# Side-chain choices in an antibody Fv against a RelE/ParE family toxin

The target is a type II toxin-antitoxin system RelE/ParE family toxin from Bacteroidota.

Target sequence: MVEVIWTKKALGQLERAVKYIQDEQGTSYAKIVLNKILDSTELLENHPNIGTIEPLLKHKKSEYRFLVVWSYKIIYRMTKSKVVISRVFHTSRDPKKLKGI

Starting Fv, numbered sequentially along each chain: VH: QVQLVQSGAEVKKPGASVKVSCKASGYTLFGAIINWMRQAPGQGLEWMGWILPINERTKYADKFQGRVTFTLDTSISTAYMELSRLRSDDTAVYYCARSEFNYPALLEYWGQGTLVTVSS VL: DVVMTQSPLSLPVTLGQPASISCRSSQSVVYAPGDTMLHWYLQKPGQSPQLLIYKVSNRASGVPDRFSGSGSGTDFTLKISRVEAEDVGVYYCMQSLNGRGTFGQGTKLEIK

Co-folded model of the target and the binder:
Amino acid sequence: MVEVIWTKKALGQLERAVKYIQDEQGTSYAKIVLNKILDSTELLENHPNIGTIEPLLKHKKSEYRFLVVWSYKIIYRMTKSKVVISRVFHTSRDPKKLKGI
Amino acid sequence: QVQLVQSGAEVKKPGASVKVSCKASGYTLFGAIINWMRQAPGQGLEWMGWILPINERTKYADKFQGRVTFTLDTSISTAYMELSRLRSDDTAVYYCARSEFNYPALLEYWGQGTLVTVSS
Amino acid sequence: DVVMTQSPLSLPVTLGQPASISCRSSQSVVYAPGDTMLHWYLQKPGQSPQLLIYKVSNRASGVPDRFSGSGSGTDFTLKISRVEAEDVGVYYCMQSLNGRGTFGQGTKLEIK
Repeated sequence: MVEVIWTKKALGQLERAVKYIQDEQGTSYAKIVLNKILDSTELLENHPNIGTIEPLLKHKKSEYRFLVVWSYKIIYRMTKSKVVISRVFHTSRDPKKLKGI
Repeated sequence: QVQLVQSGAEVKKPGASVKVSCKASGYTLFGAIINWMRQAPGQGLEWMGWILPINERTKYADKFQGRVTFTLDTSISTAYMELSRLRSDDTAVYYCARSEFNYPALLEYWGQGTLVTVSS
Repeated sequence: DVVMTQSPLSLPVTLGQPASISCRSSQSVVYAPGDTMLHWYLQKPGQSPQLLIYKVSNRASGVPDRFSGSGSGTDFTLKISRVEAEDVGVYYCMQSLNGRGTFGQGTKLEIK
């Protein structure tokens, strides 16, 4: 079992995604999407390797993987004792959201 | 500059309910967790549980399960704790405290406390 | 439930002398390697509690370096290298493993 930690950047991106969904499709649907994202990342505590290796970050020291939850991509990196949720964004914005990771 | 400001003291009879408010400023509740604690006169601290503002998910200490409810009004950045079927041994100072998202029940910033007195 | 046991429960100290408070958990409070969910709070007379030390040994912002935390497994210690008058109050250890909190009984520190 490994610790799952969210970066401030990932939390900020999640907040913006939830706000966008609220504005476009209503609060009830935004809560459903939010809970699905949170539940999917909680699974990483016991199954840290279930995400796909991120090909655009293969050059990094840490191993980066991702989950896709509906239209949202969740980037995480693995350390010996932690999973670090590093980015959350709509899949259409992939290259821009990896900047500075 | 996170500040947590709680509602004023209350006097209740046994069997009643009390609702204590905790207003956050300095401000976003997103990524915060609001915890509730109590302290009976001359006694130690007791953790009651928390609420996660972003989805209103809660965790209650077993002792309070079924008697306590945590709610939010995000439009005014305010968390609420309601304790029902009050007994005299529920007389205590009730505190709210903020945890960051990653560390629930790590109590970084505390409210000033609200005295609730339960007496006949 | 994880039970937190502090000793001593009453700690009279001479000003300028060191103080040490012990905290023991009934079971491990390690979330993951390097992440032990054991924290210390100080409640000064008439005030709300304040965070002093988090995750065993990390001082909270504004906490003087005369405060230090240590320990591993189930045994933890808070030390004050030189007690000052402003250190009077009740010290609580607290665990937060799995997002469920448990406080120790408290240690009342007083100046002799």

All structures and mutation effects described here are computed predictions, not measurements.

## The first loop of each chain

The first step pairs heavy-chain T28G in CDR-H1 with light-chain Y31S in CDR-L1. With the starting design as the baseline, the pair lowers predicted affinity. Glycine gives up the threonine's hydrogen bond to target E15. The tyrosine lies against target E3 and hydrogen-bonds to target E45, whereas serine only grazes E3. Either loss could be responsible.

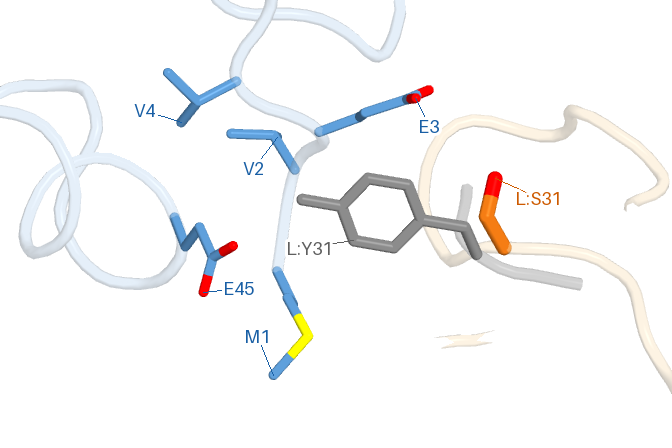
Light-chain Y31S near target E3 and E45, with the old side chain gray, the new one orange and target residues blue. Only one of the repeated predictions is pictured each time, with dashes for its possible hydrogen bonds; some don't hold up in repeat predictions, and the text doesn't count them.

Next come heavy-chain F30L in CDR-H1 and heavy-chain F101Y in CDR-H3. When introduced into this binder, they severely impair modelled binding. The first phenylalanine normally rests on target L14 and E15, the second on target W6 and L11. The variant cannot be placed reliably on the target, so its contacts offer no way to divide the blame.

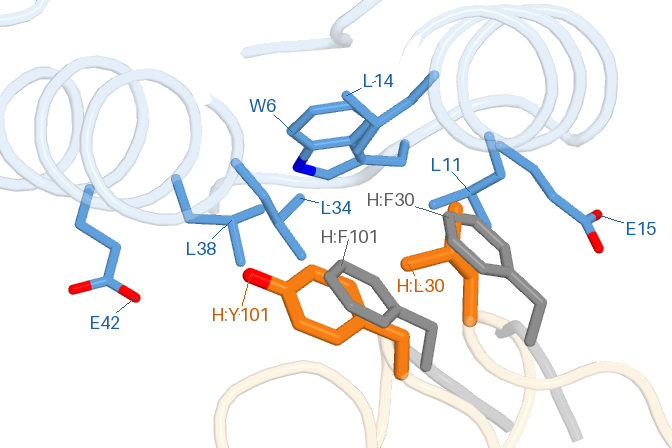
Heavy-chain F30L and F101Y with target W6, L11, L14 and E15.

Taken on its own, heavy-chain F30I appears to disfavor binding in the prediction. Isoleucine keeps the contact with target E15 but loses target L14. Heavy-chain T28 also loses its hydrogen bond to E15, although heavy-chain N55 gains packing against target L34. A shorter, branched side chain probably cannot cover the helical surface that the ring reaches.

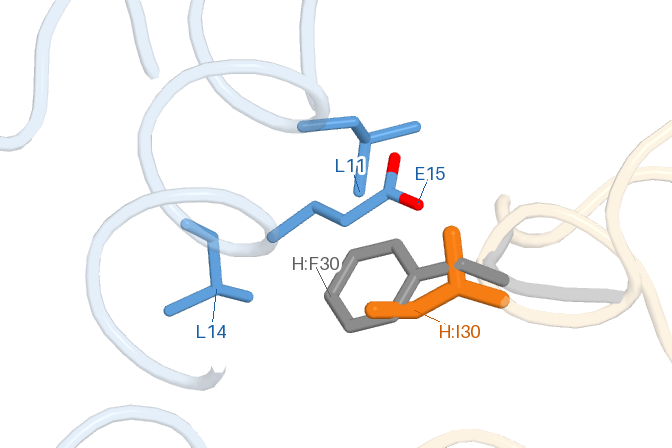
Heavy-chain F30I beside target L11, L14 and E15.

## CDR-H3 and the target strand around W6

Heavy-chain F30M and N102S together sharply lower predicted affinity relative to the starting design. Both change contact residues: F30 covers target L14 and E15, while N102, in CDR-H3, lies against target I5 and W6 and hydrogen-bonds to the W6 backbone. No dependable pose emerges. Methionine lacks the flat ring and serine may be too short for that bond, but the effects are not separated.

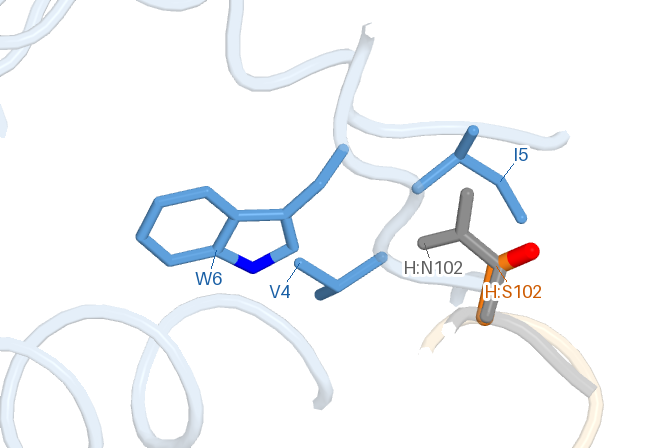
Heavy-chain N102S, laid onto the earlier design's pose, with target V4, I5 and W6.

Introducing heavy-chain N102L with light-chain D35K greatly impairs predicted binding and leaves the pose uncertain. Leucine has no side-chain group to bond with the target W6 backbone. In CDR-L1, D35 forms a salt bridge with target K82 while sitting close to the like-charged target E3, so reversing its charge could relieve one repulsion and create another.

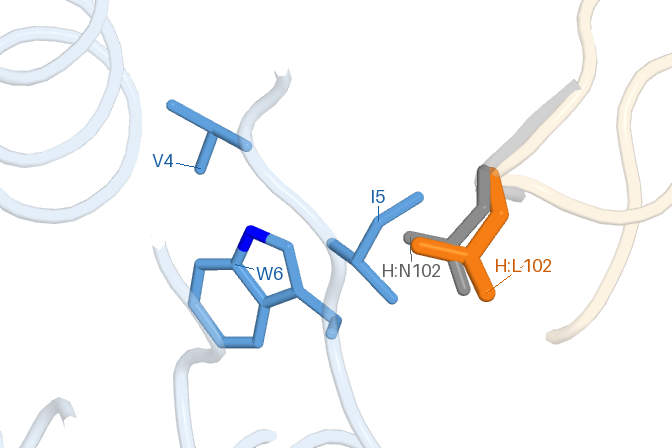
Heavy-chain N102L, superimposed on the earlier design's pose, beside target V4, I5 and W6.

Taken together, heavy-chain F101H and N102T appear to strongly disfavor modelled binding. Again there is no trustworthy pose to inspect. Histidine offers target W6 and L11 a smaller, more polar ring, and threonine lacks the amide that asparagine presents to the target strand. Either difference, or both, may matter.

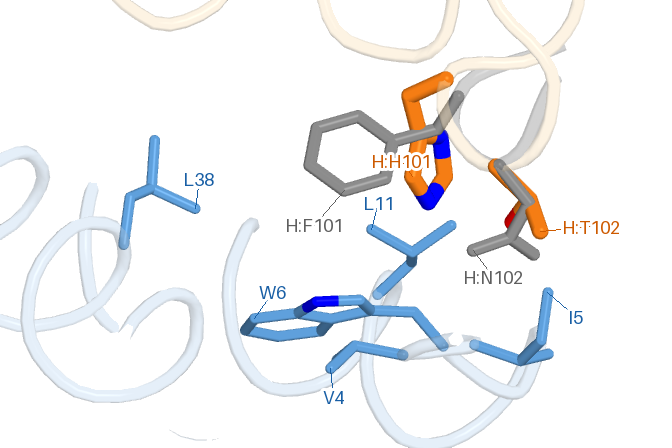
Heavy-chain F101H and N102T, laid onto the earlier design's pose, with target I5, W6 and L11.

Against the same baseline, heavy-chain N102W alone sharply lowers predicted affinity. Replacing the residue that contacts target I5 and W6 is therefore enough to unsettle the modelled complex. Tryptophan offers plenty of surface for packing, which suggests that this site depends more on a compact side chain with the hydrogen-bond geometry of asparagine.

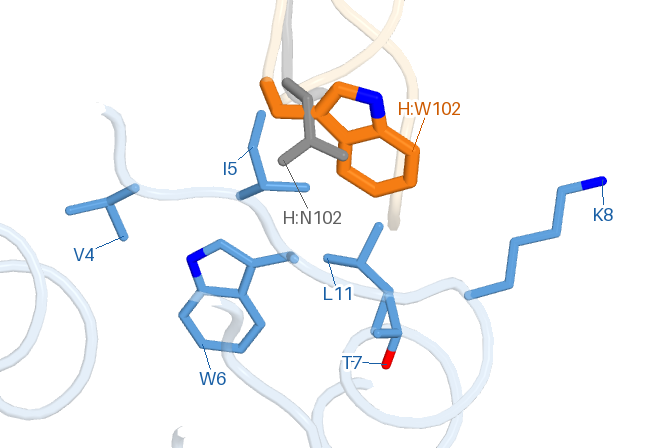
Heavy-chain N102W, overlaid on the earlier design's pose, with target V4 through K8 and L11.

When heavy-chain Y103N and light-chain Y31S are introduced, predicted binding suffers greatly. The mutations remove two aromatic rings, one against target I5 and the other against target E3, along with the hydrogen bond to target E45. The pose is too uncertain to show what the replacements do. The starting sequence remains the best design so far.

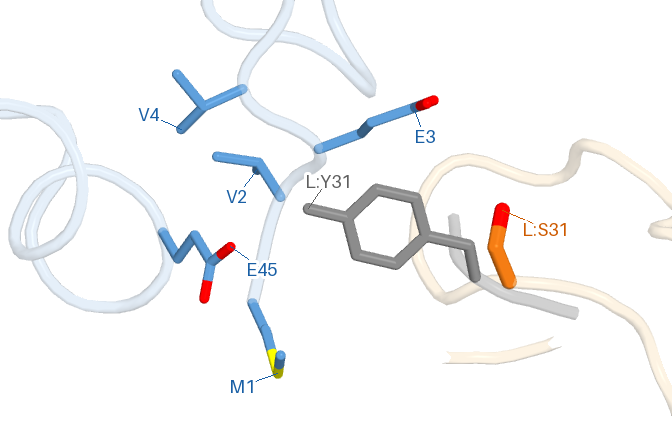
Light-chain Y31S with target M1 through V4 and E45.

## CDR-L1 and CDR-H2

On its own, light-chain P33G appears to favor binding in the prediction, and it is carried forward. Proline sits against S81 in a target loop, which glycine hardly reaches. Elsewhere, heavy-chain N55 gains packing with target L34, and heavy-chain T28 loses its bond to target E15. These contacts do not readily explain the gain, though removing proline may let CDR-L1 settle more comfortably.

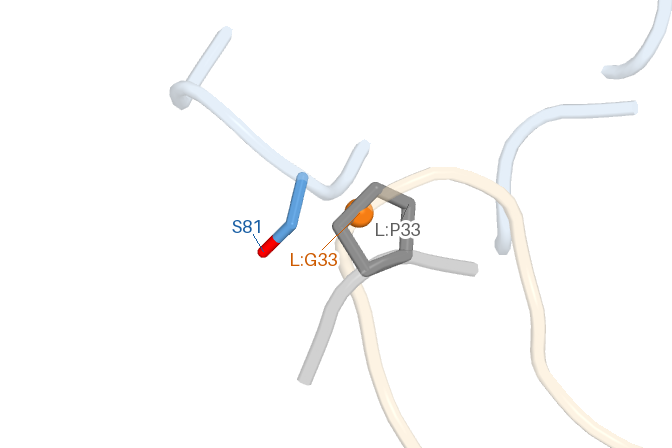
Light-chain P33G beside target S81.

With this new best design so far as the baseline, heavy-chain E56M plus light-chain Y31V lowers predicted affinity. In CDR-H2, E56 has a salt bridge with target K31, which the uncharged methionine merely brushes. Valine keeps the tyrosine's contact with target E3. Other contacts shift both ways, including a new backbone hydrogen bond from light-chain G33 to target S81. The lost salt bridge is a plausible cause, but it is not isolated.

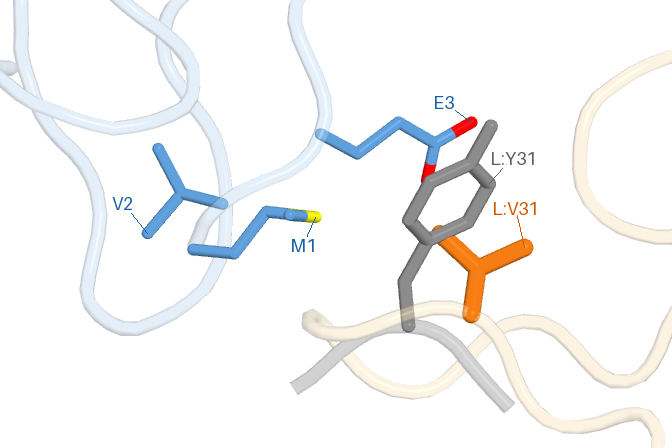
Light-chain Y31V with target M1, V2 and E3.

Introduced together, heavy-chain P53F and light-chain Y31S improve predicted binding, and both are kept. Neither proline nor phenylalanine at this CDR-H2 position makes steady contact with the target. Serine replaces the tyrosine's packing against target E3 with a hydrogen bond, and the light-chain G33 backbone now bonds to target E3 and S81. Heavy-chain T28 regains its bond to target E15, while some packing is lost, including that of heavy-chain N102 against target W6.

Light-chain Y31S also belongs to two poorer variants above, both with light-chain P33. Glycine has the backbone NH that proline lacks and may let the serine work differently, although the partner mutations differ too and a contribution from P53F cannot be excluded.

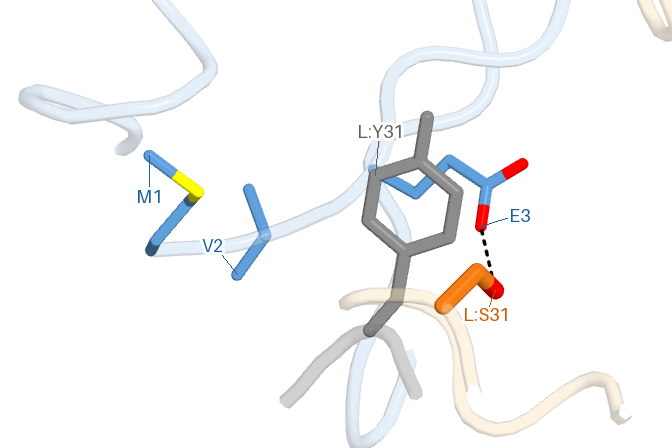
Light-chain Y31S beside target M1, V2 and E3.

By itself, light-chain A32K appears roughly neutral for modelled binding and is not kept. Lysine preserves the alanine's contact with target M1 and adds a salt bridge to target E45. The cost of ordering and partly desolvating a long, charged side chain may cancel that attraction.

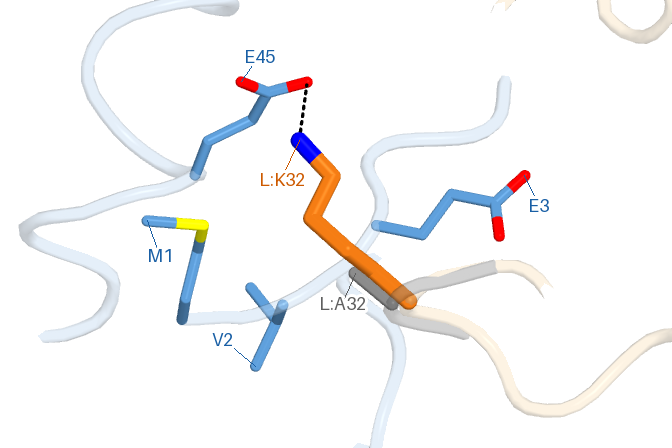
Light-chain A32K with target M1, V2, E3 and E45.

## The target surface around L11

The next step combines heavy-chain T28L and I33V, both in CDR-H1. Relative to the best design so far, they raise predicted affinity, and both are carried forward. Leucine trades the hydrogen bond to target E15 for packing against target K8 and L11. Heavy-chain position 33 has no persistent target contact before or after, and heavy-chain Y103 loses its packing with target I5. Burying nonpolar helix surface is a reasonable explanation, though valine could help indirectly.

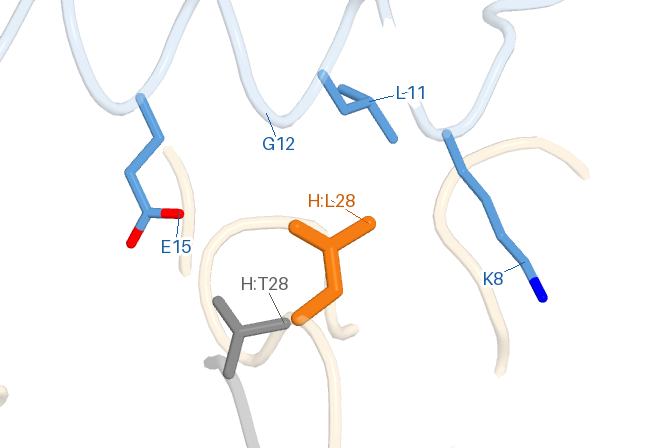
Heavy-chain T28L with target K8, L11, G12 and E15.

When introduced into this binder, heavy-chain F101Y has essentially no effect on predicted binding, so phenylalanine stays. Both rings lie against target W6 and L11, and the added hydroxyl seems tolerated. This casts suspicion on heavy-chain F30L in the earlier pairing with F101Y, although the surrounding sequence has since changed.

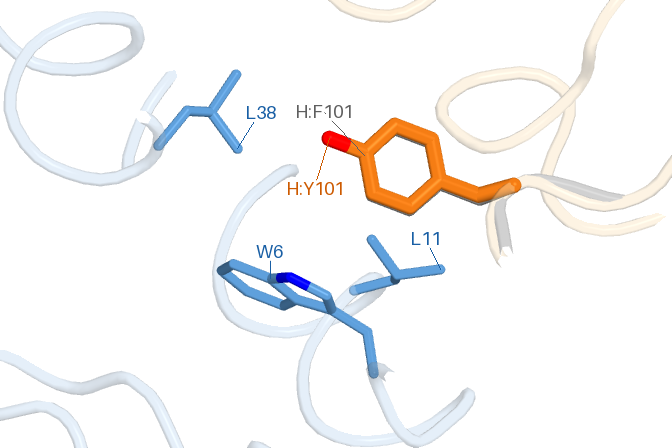
Heavy-chain F101Y with target W6, L11 and L38.

Taken as a pair, heavy-chain F101A and light-chain A32K appear to strongly disfavor computed binding. Alanine loses the ring's contacts with target W6 and L11. Lysine again bridges to target E45, with its packing now on target E3 instead of M1. Heavy-chain F30 picks up contacts, including target V18 and L34, while heavy-chain N55 loses its bond to target N35. Since A32K alone is about neutral in an earlier background, the missing ring is the likelier cause.

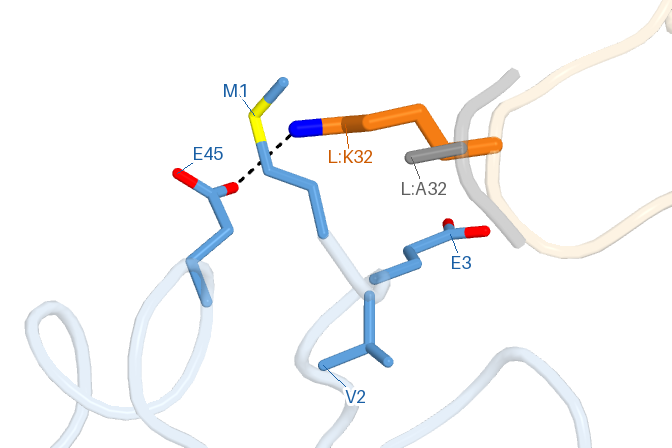
Light-chain A32K beside target M1, V2, E3 and E45.

## The target's N-terminal segment

With the best design so far as the baseline, heavy-chain N102L sharply lowers predicted affinity. Asparagine here touches target I5 and bonds to the target W6 backbone, whereas the leucine variant has no reliable pose. Leucine is similar in size and shape but nonpolar, so this single mutation points to the hydrogen bond as the important feature.

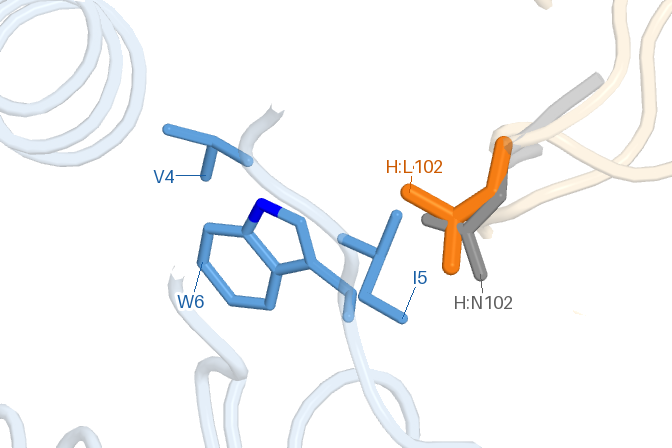
Heavy-chain N102L, laid onto the earlier design's pose, with target V4, I5 and W6.

Introducing light-chain A32S leaves predicted binding about the same, and alanine is retained. Serine exchanges the packing against target M1 for glancing contacts with target M1, V2, E3 and S81. The alanine's contact therefore seems to contribute little.

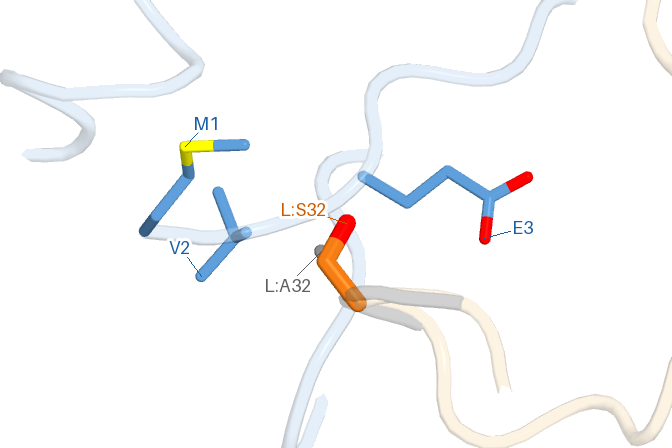
Light-chain A32S with target M1, V2 and E3.

Taken on its own, light-chain A32L appears binding-neutral in the prediction and is not adopted. Leucine extends the packing from target M1 to V2, E3 and E45 as well. The extra contacts bring no evident benefit, perhaps because this partly charged patch offers little reward for a larger nonpolar group.

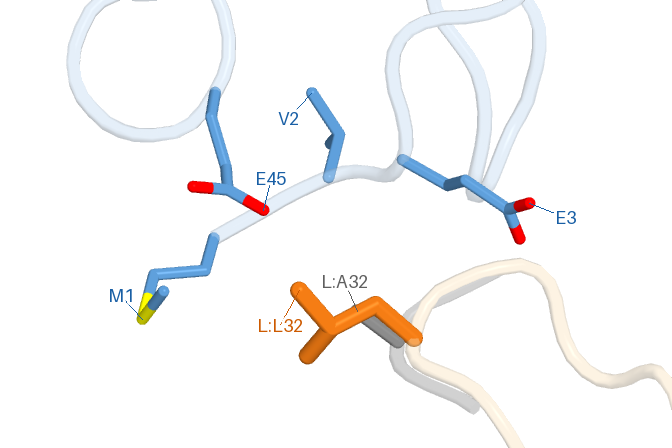
Light-chain A32L with target M1, V2, E3 and E45.

## The whole interface

The best design overall carries heavy-chain T28L, I33V and P53F with light-chain Y31S and P33G. Its predicted binding is far better than that of the starting design, and its interface is modelled with confidence.

Final Fv: VH: QVQLVQSGAEVKKPGASVKVSCKASGYLLFGAVINWMRQAPGQGLEWMGWILFINERTKYADKFQGRVTFTLDTSISTAYMELSRLRSDDTAVYYCARSEFNYPALLEYWGQGTLVTVSS VL: DVVMTQSPLSLPVTLGQPASISCRSSQSVVSAGGDTMLHWYLQKPGQSPQLLIYKVSNRASGVPDRFSGSGSGTDFTLKISRVEAEDVGVYYCMQSLNGRGTFGQGTKLEIK

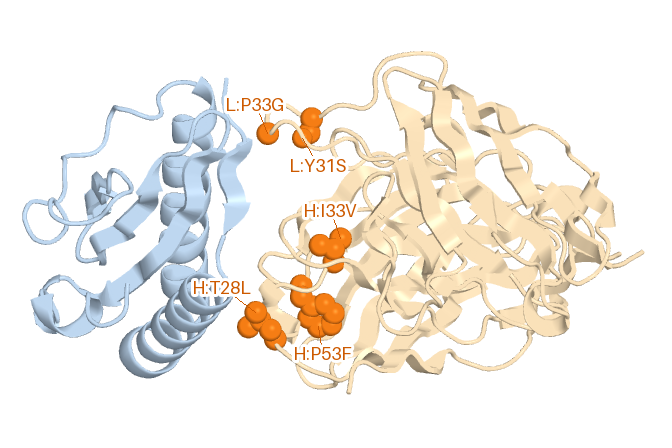
The whole final complex, with the target pale blue, the binder pale orange and side chains that differ from the start as orange spheres.

The predictions favor asparagine at heavy-chain 102, bonded to the target W6 backbone; every variant that replaces it fares far worse. Beside it, they favor phenylalanine or tyrosine at heavy-chain 101 over target W6 and L11. Along the target helix, they favor heavy-chain F30 against L14 and E15, and heavy-chain L28, tested only alongside V33, against K8 and L11.

In CDR-H2, heavy-chain I54 covers target L34 and L38, N55 bonds to target N35, and R57 pairs with target D39. These three are never varied, so their alternatives are unknown.

In the light chain, the predictions favor small residues, S31 and G33, which between them hydrogen-bond to target E3 and S81, while D35 keeps its salt bridge with target K82. Light-chain position 32 accepts alanine, serine, leucine or lysine about equally.

The changes to avoid, by these predictions, are replacing heavy-chain N102 and removing the rings at heavy-chain 30 or 101. Losing heavy-chain E56 or Y103, or reversing the charge of light-chain D35, also looks risky, though that evidence comes only from paired mutations.